# Minibinder variants against endoribonuclease YbeY

Target, YbeY from Betaproteobacteria: MSKAKLELTVQQSESWPGLPTKRDIRRWILASLLEDANVTVRLIDEDEGRELNRYFRDRNKATNVLTFPYGETTPLSADIALCIPVIRGEAKKQNKTFHDHFAHLCVHATLHFQDFSHEEDAEREIMEGMEIDILEKMGIPNPYEQDFESNPT

Starting minibinder, 92 residues: QIELIKNKRMRKIPKRLKVEKISDNSISVEALLNIKGKEFEVNFKASIKEDGDEFVIRIKSDGQLAKQFAVLFLFDQLGDERQLARVVFEKQ

The two are predicted to dock like this:
Amino acid sequence: MSKAKLELTVQQSESWPGLPTKRDIRRWILASLLEDANVTVRLIDEDEGRELNRYFRDRNKATNVLTFPYGETTPLSADIALCIPVIRGEAKKQNKTFHDHFAHLCVHATLHFQDFSHEEDAEREIMEGMEIDILEKMGIPNPYEQDFESNPT
Amino acid sequence: QIELIKNKRMRKIPKRLKVEKISDNSISVEALLNIKGKEFEVNFKASIKEDGDEFVIRIKSDGQLAKQFAVLFLFDQLGDERQLARVVFEKQ
């Protein structure tokens, strides 16, 4: 029996082709959890993403992922809103598969609602290292790899 | 001071790593981190206790950076066994 227990609900506002399965999403979130959690993942379009970002972040544009932690006790409770059109666009621009980029965002969001910070450079480097390690063990390439080409000796 | 961070990317962060056993179930860790040319001294203590069929790891640290490094270090040391553990953070 796994030590971390996850109650996962996946909601979507419309149908998109080629989405990861609920089993995939569960695997990625479980790999990132330190404690038991109840998580709702909501897959949203750009209109809903813009409205959520405007309402909660005071910005009038959609973003790839928003996290909403609720409470501070086990089991953890959080909502993760993933904006599918933004994520597809990012994956294309970054030469990543949609599957791999989606997985990275799930891992990232899960660490984030567990109070991992990436506001300071030092904190961000540690958090990115955790993301890389988790993804590598699941066969997903380092999502930060593109920076290596820009620094030749 | 030999550090044994096994993850290839993370091996470059600590310049110095000192691990001291406090008891059969606890350690003290001191590290000097080098992140983007800046040095940071971090300290944490970790203890492990079995609770039924799980392990509870308690981490005592000061500040967000030390907390995040502590989790990175423990994940690296535990490998696949990290799924058997629950982590609890103690604040000062």

The site on the target includes a helix running from D121 to K137, where hydrophobic I126, M130 and I134 lie among charged side chains. Nearby are the target's D115–S117 loop, its L33–D36 loop and its N-terminus. All structures and binding effects here are model predictions, and experiments might show something different.

## Design 1: K36H+R82D

K36H+R82D gives a poorer predicted binder than the start, which remains the incumbent, the best design so far. The changes remove positive charge from a binder loop and reverse it in helix 3. Neither sequence is placed reliably on the target, so contacts cannot explain the difference.

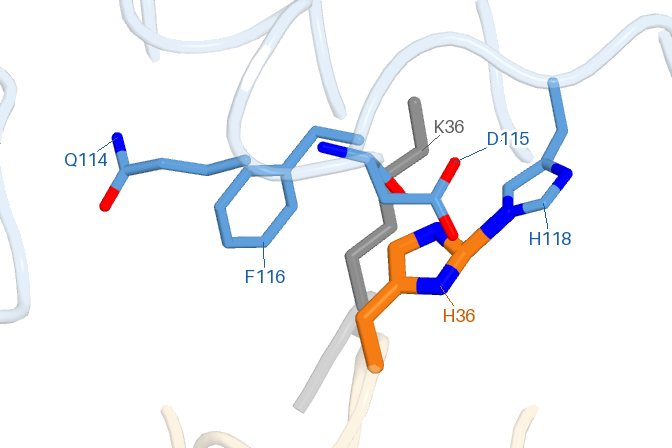
K36H near target Q114, D115, F116 and H118, with the old binder laid onto the new pose, the old side chain gray, the new one orange and target residues blue. In every panel, a dashed line is a polar contact in that particular model; the description keeps to bonds found in a majority of the models.

## Design 2: F75M

With F75M, predicted affinity increases sharply, and this design becomes the incumbent. The binder now adopts a defined position, with M75 in helix 2 resting against target M130, D133 and I134 and its backbone hydrogen-bonding to target K137. Flexible methionine may fit this surface where a rigid ring cannot.

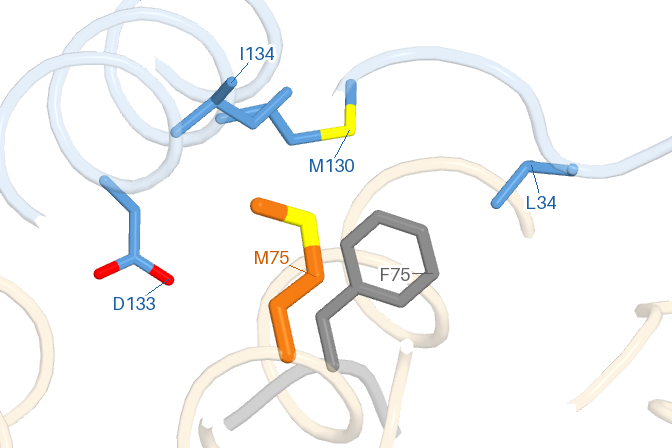
F75M with target L34, M130, D133 and I134.

## Design 3: L72W

L72W is computed to be strongly favorable and is carried forward. In helix 2, tryptophan covers target I126, G129 and M130 as leucine does, and adds a hydrogen bond to target D133. The absent side chain at G129 plausibly leaves room for the broad indole. Around target I126, binder L65 and F69 take over from I13 and Q68.

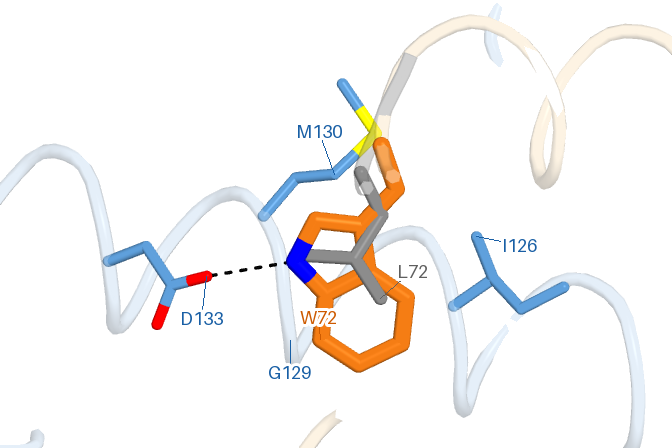
L72W with target I126, G129, M130 and D133.

## Design 4: E54Q+W72N

E54Q+W72N is much less likely to bind, by the model, and is dropped. No dependable binding mode remains. In the incumbent, E54 on strand 4 makes no lasting contact, whereas W72 lies on the target helix. Losing the large ring is the likelier cause, though the changes are not tested separately.

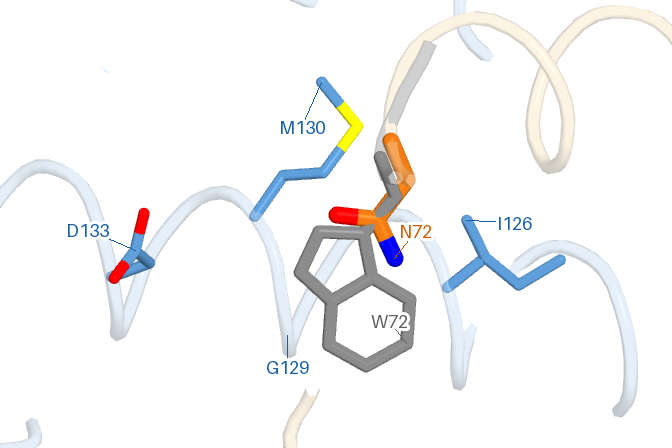
W72N with target I126, G129, M130 and D133.

## Design 5: Q68L

Q68L is predicted to be very damaging, so the incumbent stays. Q68 in helix 2 hydrogen-bonds to the backbone of target S117 and E123. Leucine still touches target F116 and lies against E123 and I126, but cannot form those bonds. Hydrophobic contact seems a poor substitute for them.

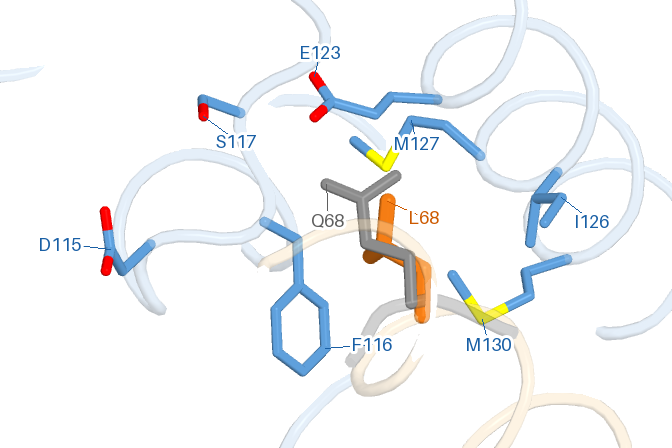
Q68L with target F116, S117, E123, I126 and their neighbors.

## Design 6: K67T+G79N

Predicted affinity decreases steeply with K67T+G79N, and neither change is kept. In the incumbent, K67 in helix 2 forms a salt bridge with target D115, while loop residue G79 only grazes target K137. The variant has no settled position. Loss of the bridge may be responsible, but replacing a flexible glycine could also contribute.

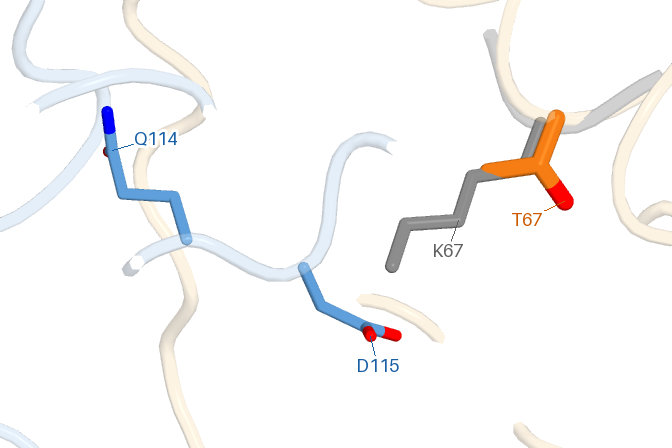
K67T near target Q114 and D115, with the variant laid onto the earlier design's pose.

## Design 7: V87I

V87I is predicted to be tolerated, with no clear gain, and the incumbent keeps valine. Either residue in strand 5 touches target L34 and pairs with it through a backbone hydrogen bond. That bond does not involve the side chain, which may be why an extra methyl group matters little.

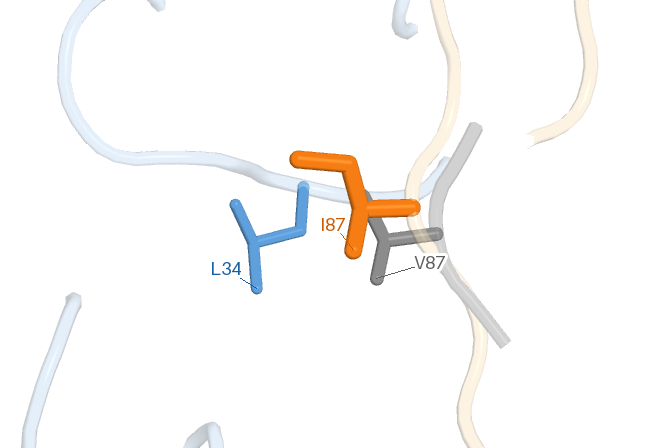
V87I with target L34.

## Design 8: K67N

K67N makes a far poorer predicted binder and is set aside. The model can no longer place the binder with confidence. Asparagine is polar but short and neutral, so it cannot reproduce the salt bridge to target D115. Here a change at position 67 is costly even with binder G79 intact.

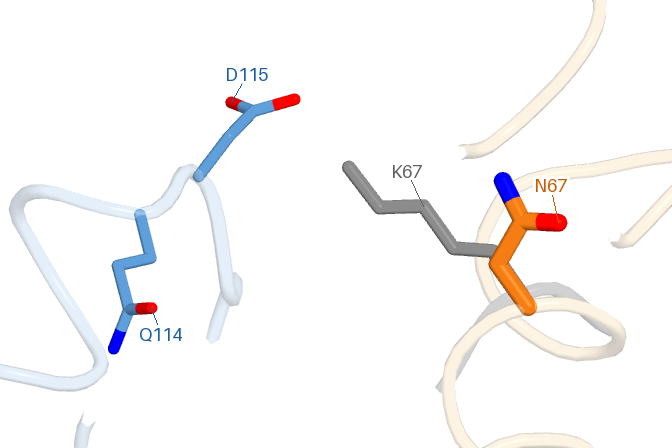
K67N near target Q114 and D115, with the variant superimposed on the earlier design's pose.

## Design 9: Q64V+W72L

Q64V+W72L is computed to be highly unfavorable and is dropped. The binder's placement becomes uncertain. In the incumbent, Q64 in helix 2 hydrogen-bonds to the backbone of target D115 and touches S117 and E123. Valine cannot supply that bond, and leucine at 72 gives up the one to target D133. Design 2 docks with L72 and differs from this variant only at position 64, which suggests that Q64 matters in its own right.

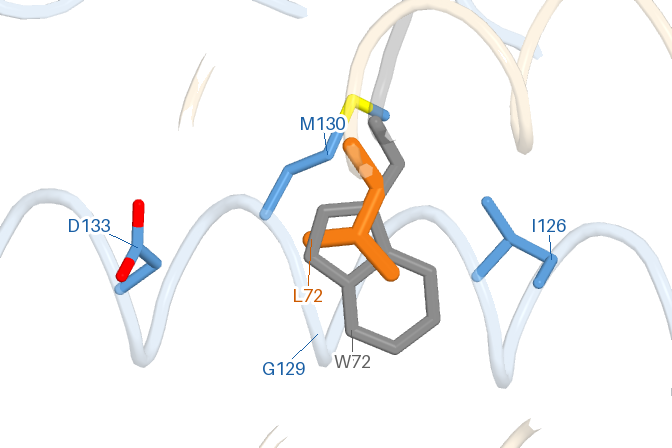
W72L with target I126, G129, M130 and D133.

## Design 10: K67I

By the model, K67I leaves the design much less likely to bind, and lysine stays. Again no reliable complex emerges. A hydrophobic replacement fares like the polar ones, consistent with a need for lysine's reach and positive charge opposite target D115.

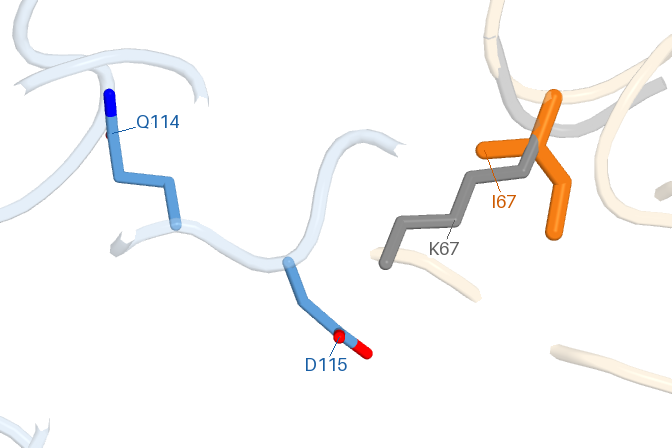
K67I with target Q114 and D115.

## Design 11: N7H

N7H causes a large decrease in predicted affinity and is not kept. Binder N7, in a loop, hydrogen-bonds to target D133, whereas histidine finds no steady partner. The salt bridge from binder R9 to target E136 also goes, as does the contact of binder I35 with target I126. The bulkier ring may shift this edge of the interface.

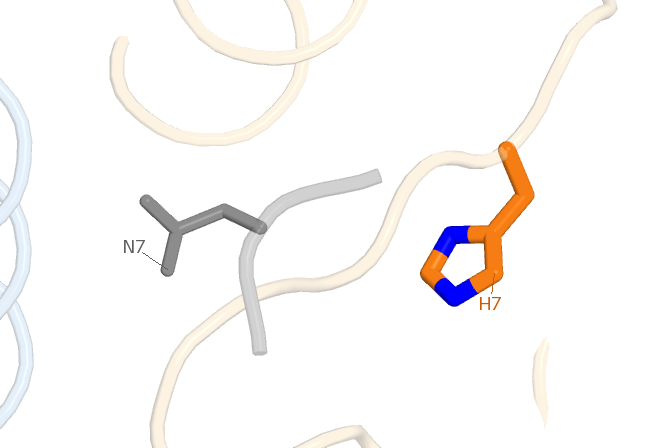
N7H, with the old binder laid onto the new pose and no target residue near enough to draw.

## Design 12: R9E

R9E is computed to be unfavorable, and the incumbent stands. R9 in helix 1 lies against target I132 and forms salt bridges with D133 and E136. Glutamate merely brushes I132, and is probably repelled by this acidic stretch of the target helix.

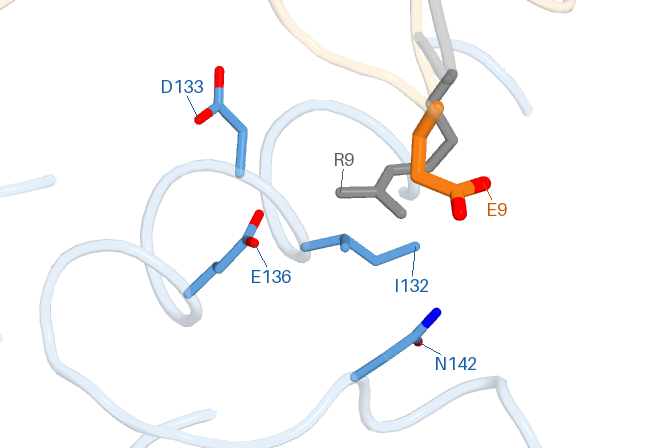
R9E with target I132, D133, E136 and N142.

## Design 13: L65Y

L65Y is predicted to be severely damaging and is discarded. L65 in helix 2 nestles against target A122, E123 and I126, while the tyrosine variant has no well-defined docking. The space may be too tight for an aromatic ring and its hydroxyl.

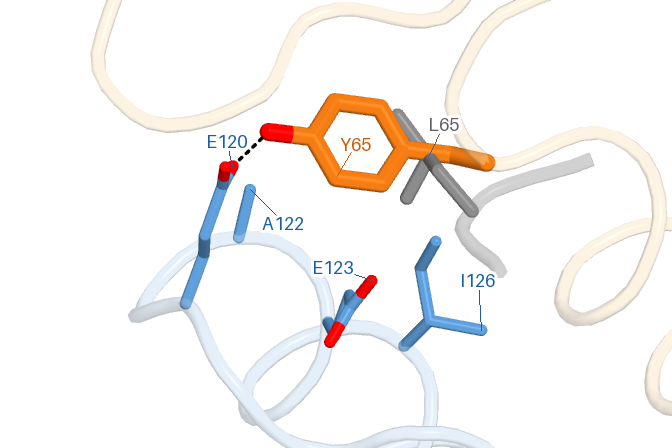
L65Y with target E120, A122, E123 and I126.

## Design 14: F40H+E54R

F40H+E54R is a better predicted binder and becomes the incumbent. On strand 3, histidine keeps phenylalanine's contact with target A122. On strand 4, where glutamate has no steady partner, R54 forms a salt bridge with target D36, touches target S2 and hydrogen-bonds to its backbone. Binder E50 and D53 also gain contacts with target M1 and S2, respectively. A positive charge near D36 looks the likelier source of the gain, but neither change is tested alone.

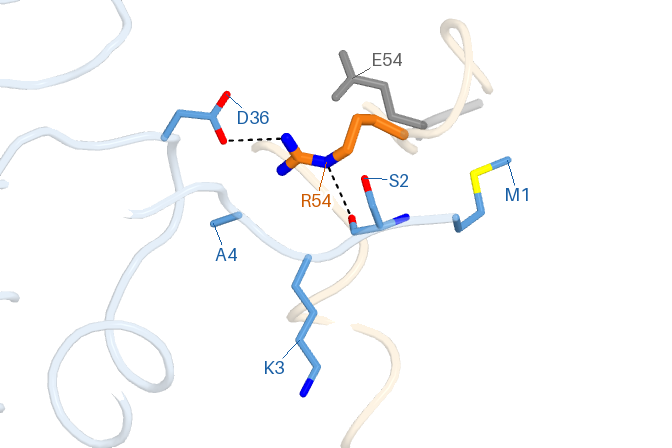
E54R with target M1, S2, K3, A4 and D36.

## Design 15: R54Q+A85L

Predicted affinity decreases with R54Q+A85L, so the pair is dropped. Neutral Q54 loses the bridge to target D36 and only skims S2, and binder E50 and D53 let go of the target's N-terminus. On strand 5, A85 has just a glancing contact with target L34, and leucine adds only a similar one with K3. This fits a role for R54 without excluding a cost from A85L.

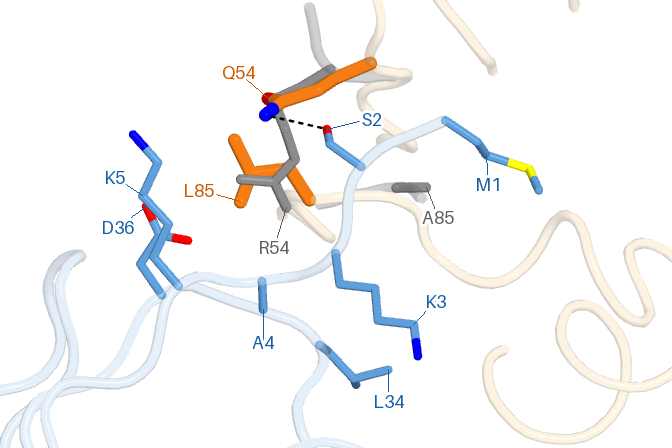
R54Q+A85L with target M1 through K5, L34 and D36.

## Design 16: I35K+D53E

I35K+D53E is a much poorer predicted binder, and the incumbent holds. I35 on strand 2 sits against target A122, E125 and I126, whereas lysine touches D121 instead. In the binder loop, E53 keeps the backbone pairing with target S2 but loses aspartate's additional hydrogen bond. Binder N7 and R9 also lose their bonds to target D133, though R11 gains bridges to D133 and E136. Lost hydrophobic packing at 35 is a plausible cause, but it is not isolated.

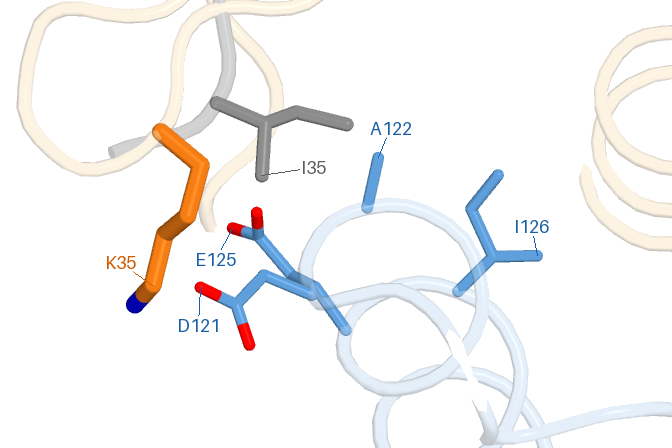
I35K with target D121, A122, E125 and I126.

## Design 17: D53Y

D53Y leaves predicted affinity about the same and is not adopted. Tyrosine loses the side-chain hydrogen bond to target S2 and retains the backbone pairing. The side-chain bond thus appears dispensable, which points further toward I35K as the problem in design 16.

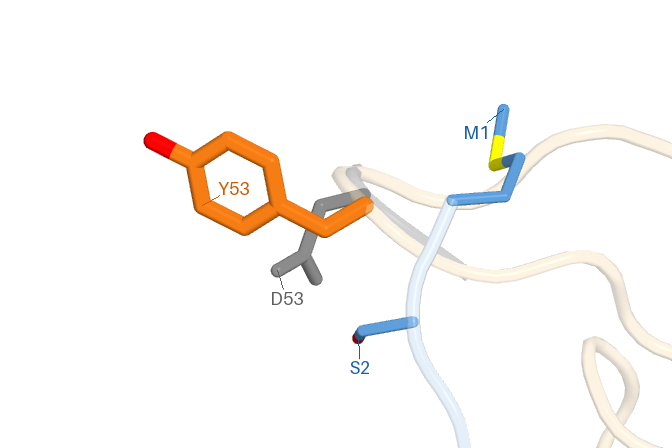
D53Y with target M1 and S2.

## The final design and what the predictions favor

The best overall is design 14, which carries F40H+E54R+L72W+F75M. It is a far better predicted binder than the start, and its interface is modelled with confidence.

Final sequence: QIELIKNKRMRKIPKRLKVEKISDNSISVEALLNIKGKEHEVNFKASIKEDGDRFVIRIKSDGQLAKQFAVWFLMDQLGDERQLARVVFEKQ

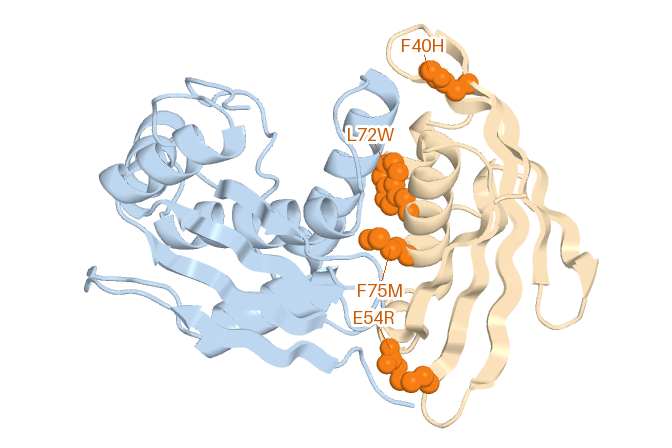
The final complex, with the target pale blue, the binder pale orange and side chains that differ from the start shown as orange spheres.

The predictions favor an interface built on binder helix 2, with tryptophan at 72 over target I126, G129 and M130, flexible methionine at 75 against M130 and I134, and leucine at 65 beside A122. The same helix needs polar anchors: glutamines at 64 and 68 to bond with the target backbone, and lysine at 67 opposite target D115.

Around this core, the model prefers asparagine at binder position 7 and arginine at 9 near target D133. Paired changes suggest, less firmly, a hydrophobic residue at 35 and arginine at 54 facing target D36. Binder positions 53 and 87 bond through their backbones and tolerate tyrosine and isoleucine, respectively.

The predictions argue against phenylalanine at 75, tyrosine at 65, histidine at 7, a smaller residue at 72, a neutral one at 67 or an acidic one at 9, and against trading the hydrogen-bonding glutamines for hydrophobic side chains.